The target is an EthD domain-containing protein from Sordariomycetes.

Target sequence: MPATLITAYEPGSNVNLDYYINTHMPRAFAGFQPYCKRWKVVQAAPAPGMEHPFEVMTLAEFDKVEDIWAAYAAEEFKPVAQWIVDDLTNYAQKKPLVWVVDEKGSGPSSS

Starting nanobody binder, numbered sequentially along the chain: DVQLVESGGGLVQAGGSLRLSCAASGFTSRPLLVYWGRQAPGKGREWVSFIVTRSGSIAYASSVKGRFTISRDNAKNTLYLQMNNLKPEDTALYYCAKLYILQYGLFTESWGQGTQVTVSS

Modelled complex:
Amino acid sequence: MPATLITAYEPGSNVNLDYYINTHMPRAFAGFQPYCKRWKVVQAAPAPGMEHPFEVMTLAEFDKVEDIWAAYAAEEFKPVAQWIVDDLTNYAQKKPLVWVVDEKGSGPSSS
Amino acid sequence: DVQLVESGGGLVQAGGSLRLSCAASGFTSRPLLVYWGRQAPGKGREWVSFIVTRSGSIAYASSVKGRFTISRDNAKNTLYLQMNNLKPEDTALYYCAKLYILQYGLFTESWGQGTQVTVSS
């Protein structure tokens, strides 16, 4: 089952999306190889008058939860992990929340 | 302030078995992973097997699956690696490690000095 590493930036993080998408994420993604299959960055699009708990989220997809742990244990990831943390101040004002989800099911849209 | 000491390595003929132990001492907090890694001559380090400490989930590298078994004894604060059907390509320095998540992708590790496993043909 697919697994996702979720990174979420709360309101007030003021994420610089150009830097994040064009500089930070490509280098981070390279460090998760060969385990990470793809990533996407999403921005909150609340209805008028609604608040959202996060302004920006990154969804990094893996084939299974164990691949995320394998990436953390890999020697080649370790310097990239340090760089990921160090690069934060170049694009955001708050540290993100990070967690893992294991997909337990999915459905087709409007089938 | 945690020390990890590996033991149980040695010289063994191909097809043989060894059981590695990793004793932890000193202060310990709960790591995300406890794992065995290895470094063969002239190669980089690679992980071999890990346990996710909270769930007990276990994973193996494809090169050792079906031949190696990781286990732990929490009462003795000890991690084990049972290695069966050893091959010359399993020759490496074997080390245990504990991986801790600090925050948002930052992590730190503690690991031991390793124990040598040499498999002759």
């Amino acid at each position: 089952m697919p697994a996702t590493l979720i990174t979420a930036y709360e309101p007030g993080s003021n994420v610089n999306l150009d830097y994040y998408i064009n500089t930070h994420m490509p280098r981070a993604f390279a460090g998760f190889q060969p385990y990470c299959k793809r990533w996407k960055v999403v921005q909150a699009a609340p209805a008028p008058g609604m608040e959202h708990p996060f302004e920006v989220m990154t969804l990094a997809e893996f084939d299974k939860v164990e691949d995320i742990w394998a990436a953390y244990a890999a020697e080649e990831f370790k310097p990239v992990a340090q760089w990921i943390v160090d690069d934060l101040t170049n694009y955001a004002q708050k540290k993100p929340l990070v967690w893992v989800v294991d997909e337990k099911g999915s459905g087709p849209s409007s089938s | 302030d945690v020390q990890l000491v590996e033991s149980g390595g040695g010289l063994v003929q191909a097809g043989g078995s060894l059981r590695l132990s990793c004793a932890a001492s000193g202060f310990t907090s709960r790591p995300l992973l406890v794992y065995w890694g290895r470094q063969a001559p002239g190669k980089g380090r690679e992980w071999v097997s890990f346990i996710v400490t909270r769930s007990g989930s276990i994973a193996y590298a494809s090169s050792v699956k079906g031949r190696f078994t990781i286990s732990r004894d929490n009462a003795k604060n000890t991690l084990y690696l049972q290695m069966n059907n050893l091959k010359p390509e399993d020759t490496a320095l074997y080390y245990c490690a504990k991986l801790y998540i600090l925050q948002y992708g930052l992590f730190t590790e503690s690991w031991g000095q390793g124990t040598q496993v040499t498999v002759s043909s």

All structures and binding effects described here are computed predictions, not experimental measurements.

The first mutant carries Ile101Trp in the binder's CDR3, where isoleucine packs against target Tyr72. This edit is expected to raise affinity for the target. Tryptophan keeps that contact and also reaches target Trp69 and Val98, probably because its broad ring spans more of this hydrophobic surface. The mutant becomes the parent, the best design so far, on which further edits are made.

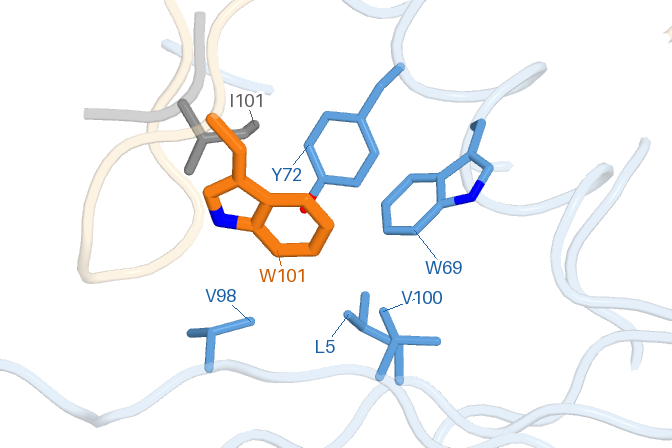
Ile101Trp, with the old side chain in gray, the new one in orange, and target residues including Trp69, Tyr72 and Val98 in blue. These views use one predicted model apiece and draw its polar contacts as dashes; some don't hold up in repeat predictions, and the text doesn't count them.

Leu33Tyr replaces a CDR1 leucine that rests on target Trp69. The computed result is much weaker binding than the parent's. The mutant cannot be placed reliably on the target; the ring may be too bulky for the space leucine occupies. Leucine stays.

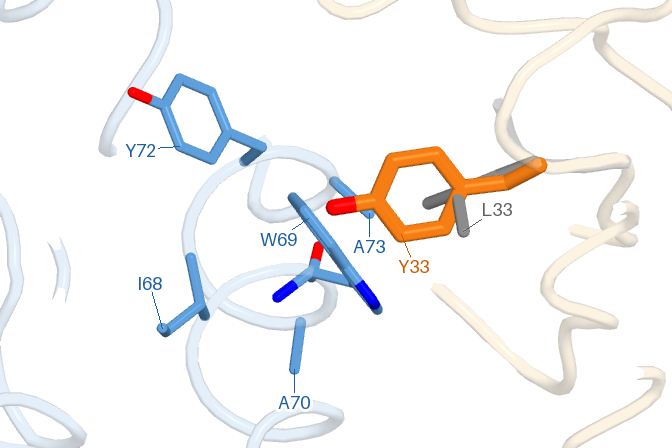
Leu33Tyr, overlaid on the parent's pose, near target Trp69, Tyr72 and Ala73.

Leu32Ile alters the neighboring binder leucine, which also touches target Trp69. This mutant is predicted to be a weaker binder than the parent and is set aside. Isoleucine still meets Trp69, so the contacts alone do not explain the loss.

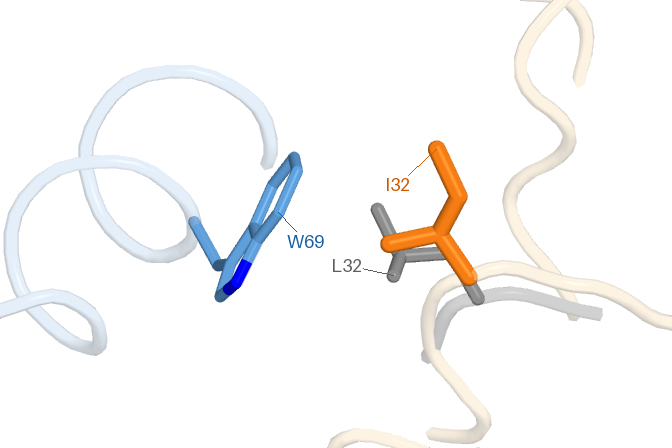
Leu32Ile beside target Trp69.

Tyr35Gln changes a CDR1 tyrosine that hydrogen-bonds to target Lys78. The predicted effect on binding is negative, and tyrosine is retained. No dependable bound structure emerges. Glutamine can also form hydrogen bonds, but may lack the reach and rigidity needed here.

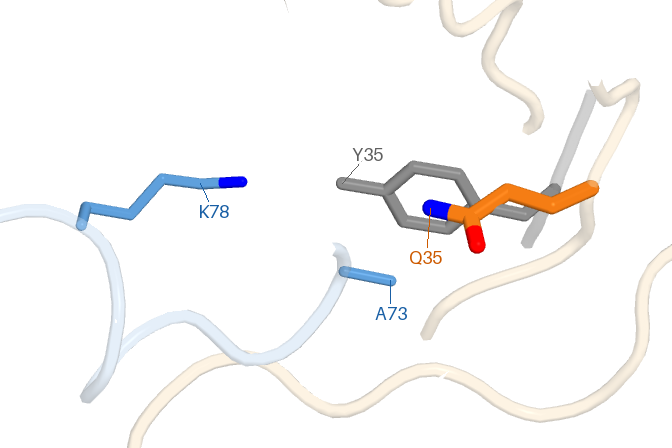
Tyr35Gln with target Ala73 and Lys78.

Leu33Tyr+Phe50Ile combines two edits: binder Leu33 touches target Trp69, while Phe50, in CDR2, lies against target Glu66, Trp69 and Ala70. Modelled binding comes out far weaker than the parent's, and neither edit is kept. The new contacts are uncertain. Since Leu33Tyr is already very costly alone, this pair says little about Phe50Ile.

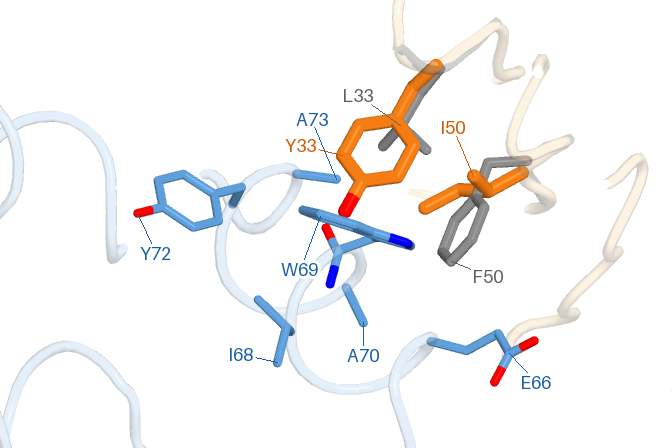
Leu33Tyr+Phe50Ile, overlaid on the parent's pose, near target Glu66, Trp69 and Ala70.

Trp101Val+Leu106Gly edits CDR3, where the tryptophan contacts target Trp69, Tyr72 and Val98 and the leucine contacts target Val85. With this pair, predicted binding weakens sharply, so the parent stands. The binder's placement is unclear. Both edits remove hydrophobic surface, a plausible cause, but their shares cannot be separated.

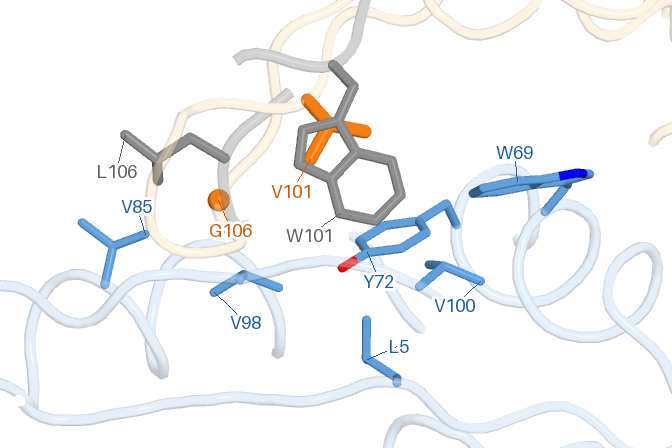
Trp101Val+Leu106Gly with target Trp69, Tyr72, Val85 and Val98.

Leu32Phe puts an aromatic ring where the binder's leucine meets target Trp69. The edit is expected to lower affinity and is dropped. There is no trustworthy geometry to inspect, but taken with Leu32Ile, the result suggests that leucine's shape matters beyond its hydrophobicity.

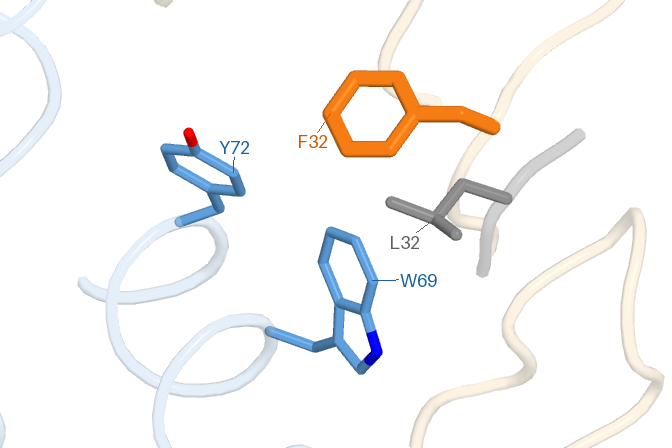
Leu32Phe beside target Trp69 and Tyr72.

Leu32Arg+Gly105Val replaces the same leucine on target Trp69, along with a CDR3 glycine that only grazes target Tyr72 and Val98. Computation gives much weaker binding, leaving the parent unchanged. The bound arrangement is unresolved. A charge in place of leucine may be unfavorable, or the branched valine may strain the loop; neither edit can be singled out.

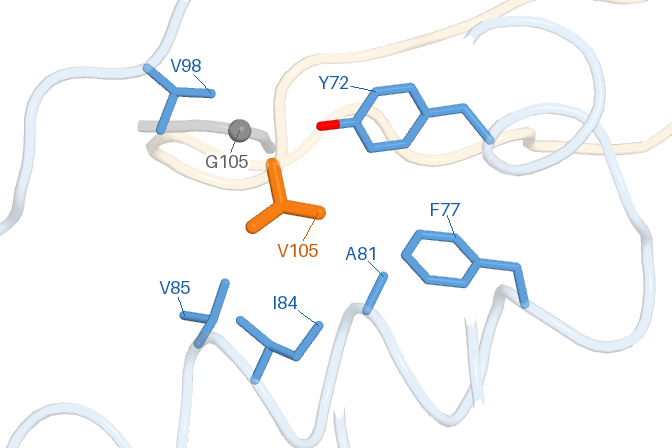
The Gly105Val edit amid target Tyr72, Ala81, Ile84 and Val98.

Ser57Asn changes a CDR2 serine that sits against target Glu66 and hydrogen-bonds to it. The mutant is modelled as a weaker binder than the parent, so serine remains. Asparagine's contacts cannot be assigned with confidence, though its larger amide may fit the carboxylate less well than a compact hydroxyl does.

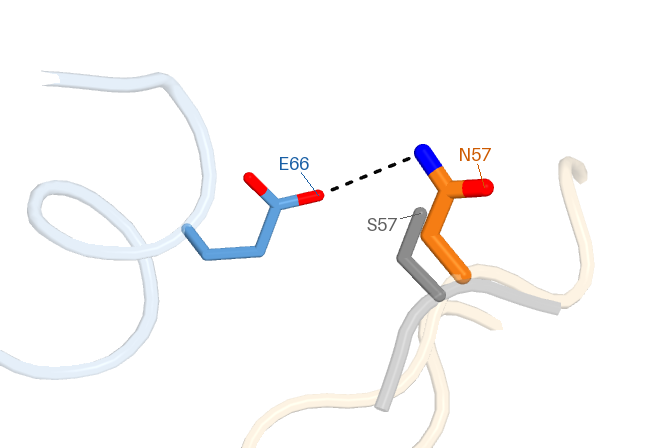
Ser57Asn beside target Glu66.

Pro31Ala+Gly105Met replaces a CDR1 proline with no lasting target contact and the CDR3 glycine that brushes target Tyr72 and Val98. The predicted effect on binding is positive, and this mutant becomes the parent. Ala31 makes no consistent contact either, whereas Met105 packs against target Phe32, Tyr72 and Ile84. Nearby, binder Tyr104 gains packing with target Ile84 and Val85 and a hydrogen bond to the Ile84 backbone, while binder Phe107 loses touch with target Tyr72. The flexible methionine plausibly fills a hydrophobic hollow, but alanine could also contribute through loop shape, and neither edit is tested alone.

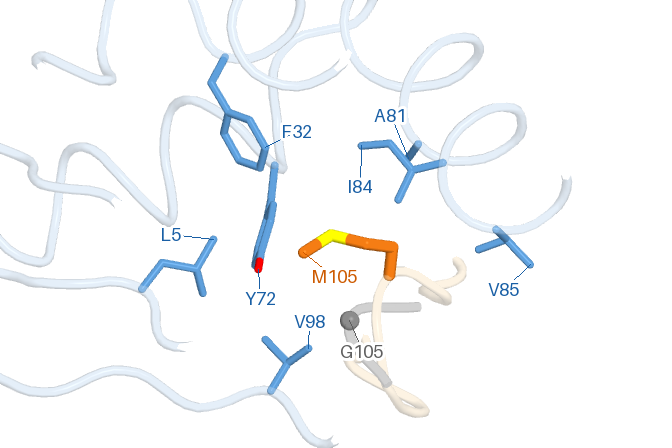
The Gly105Met edit amid target Phe32, Tyr72, Ala81 and Ile84.

Phe107Lys changes a CDR3 ring that lies against target Phe77, Lys78 and Ala81. Computed binding comes out far weaker than the new parent's, and phenylalanine stays. No reliable complex is obtained. The likely costs are lost aromatic packing and a positive charge brought close to target Lys78.

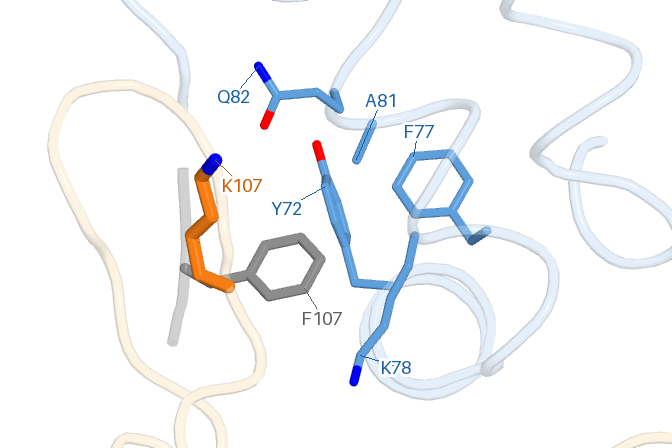
Phe107Lys with target Phe77, Lys78 and Ala81.

Tyr104Leu replaces the CDR3 tyrosine that hydrogen-bonds to the backbone of target Ile84 and contacts target Ile84, Val85, Lys95, Pro96 and Val98. With this edit, predicted binding weakens greatly, and the parent is retained. Leucine holds on to only Lys95 and Pro96, apparently being too small to bridge from that target loop to the helix bearing Ile84.

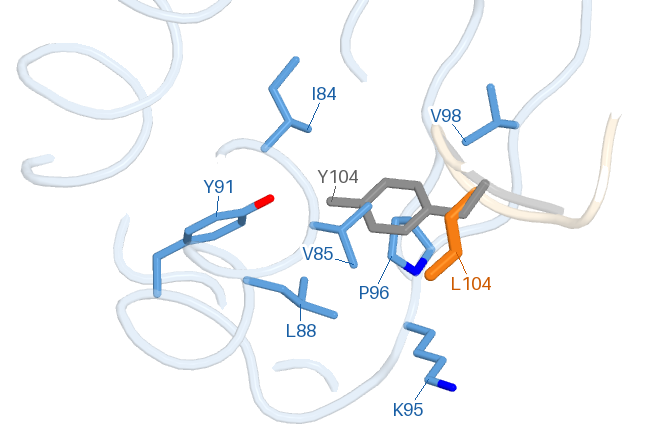
Tyr104Leu amid target Ile84, Val85, Lys95, Pro96 and Val98.

Phe50Ala edits the CDR2 ring covering target Glu66, Trp69 and Ala70. It is expected to lower affinity substantially and is not carried forward. The mutant's position on the target is uncertain, but a methyl group presumably cannot replace the ring's packing along this helix.

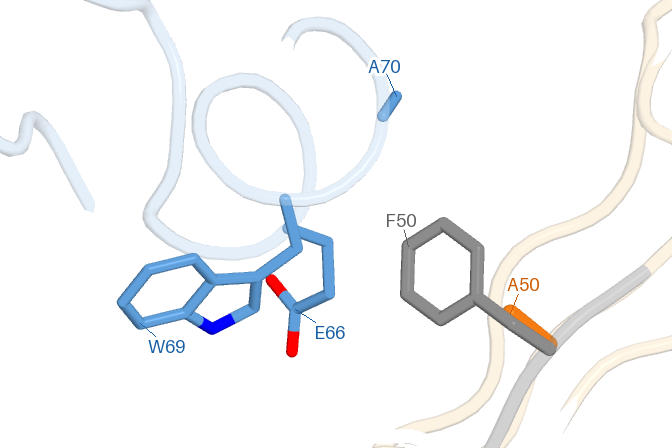
Phe50Ala, overlaid on the parent's pose, with target Glu66, Trp69 and Ala70.

Glu109Tyr changes the CDR3 glutamate that forms a salt bridge with target Lys78. The calculation gives much weaker binding, so glutamate is kept. Tyrosine leans on Lys78 and hydrogen-bonds to the backbone of target Tyr72. Binder Met105 and Phe107 pick up target Val98 and Tyr72, respectively, while binder Tyr104 loses its packing against target Ile84. The added contacts seemingly cannot make up for the missing charge pair.

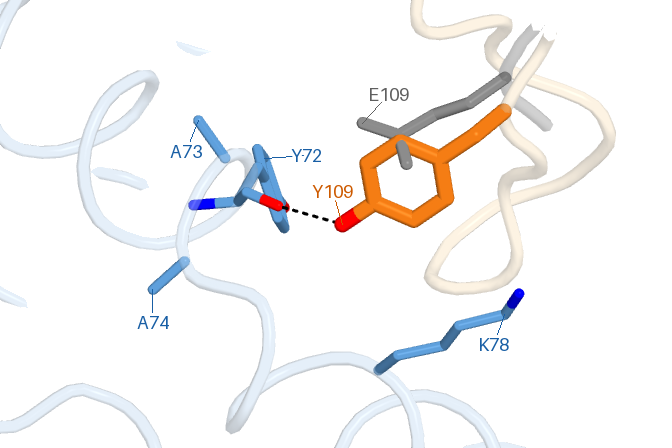
Glu109Tyr with target Tyr72, Ala73, Ala74 and Lys78.

Tyr104Trp returns to the binder tyrosine that spans target Ile84, Val85, Lys95, Pro96 and Val98 and bonds to the Ile84 backbone. The mutant is predicted to be a stronger binder and becomes the parent. Tryptophan gives up the hydrogen bond, keeps the packing partners and adds target Leu88. Binder Met105 gains target Phe77 and Ala81, binder Phe107 trades target Lys78 for Tyr72, and binder Trp101 loses Tyr72. Taken with Tyr104Leu, this suggests that broad ring coverage matters more here than the hydrogen bond.

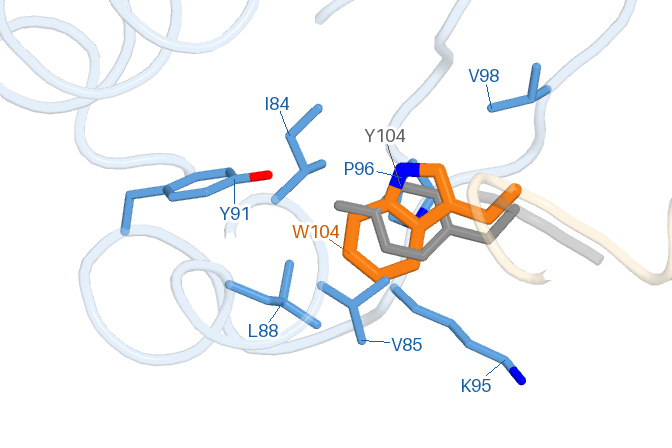
Tyr104Trp amid target Ile84, Val85, Leu88, Lys95, Pro96 and Val98.

Leu33Ile swaps a CDR1 leucine on target Trp69 for its isomer. The predicted effect on binding is strongly negative, and the edit is discarded. Isoleucine still touches Trp69, so the contacts leave this large loss unexplained; branching closer to the backbone may fit poorly.

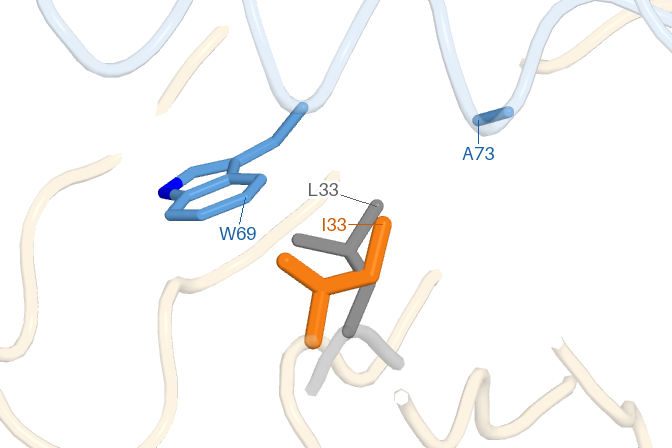
Leu33Ile beside target Trp69 and Ala73.

The best design overall is Pro31Ala+Ile101Trp+Tyr104Trp+Gly105Met. It is predicted to bind far better than the starting nanobody, with moderate confidence in the modelled interface.

Final sequence: DVQLVESGGGLVQAGGSLRLSCAASGFTSRALLVYWGRQAPGKGREWVSFIVTRSGSIAYASSVKGRFTISRDNAKNTLYLQMNNLKPEDTALYYCAKLYWLQWMLFTESWGQGTQVTVSS

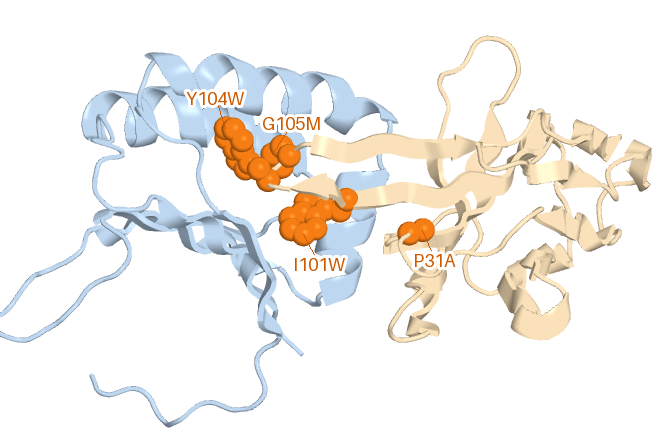
The whole final complex, with the target in pale blue, the binder in pale orange and side chains that differ from the start as orange spheres.

Against this target, the predictions favor large hydrophobic side chains in CDR3. Tryptophan suits binder position 101, beside target Val98, and position 104, where it stretches from target Ile84 and Leu88 to Pro96. Methionine at binder position 105, favored in combination with Ala31, reaches target Phe32 and joins binder Phe107 against target Tyr72, Phe77 and Ala81.

Around target Trp69, the predictions favor keeping binder Leu32, Leu33 and Phe50. They also favor specific polar partners: binder Ser57 for target Glu66, and binder Glu109 for target Lys78, with tyrosine preferred over glutamine at binder position 35. The changes to avoid are shrinking the binder's aromatic contacts, placing positive charge in its hydrophobic patch, giving up the salt bridge, and reshaping the CDR1 leucines, even to isoleucine.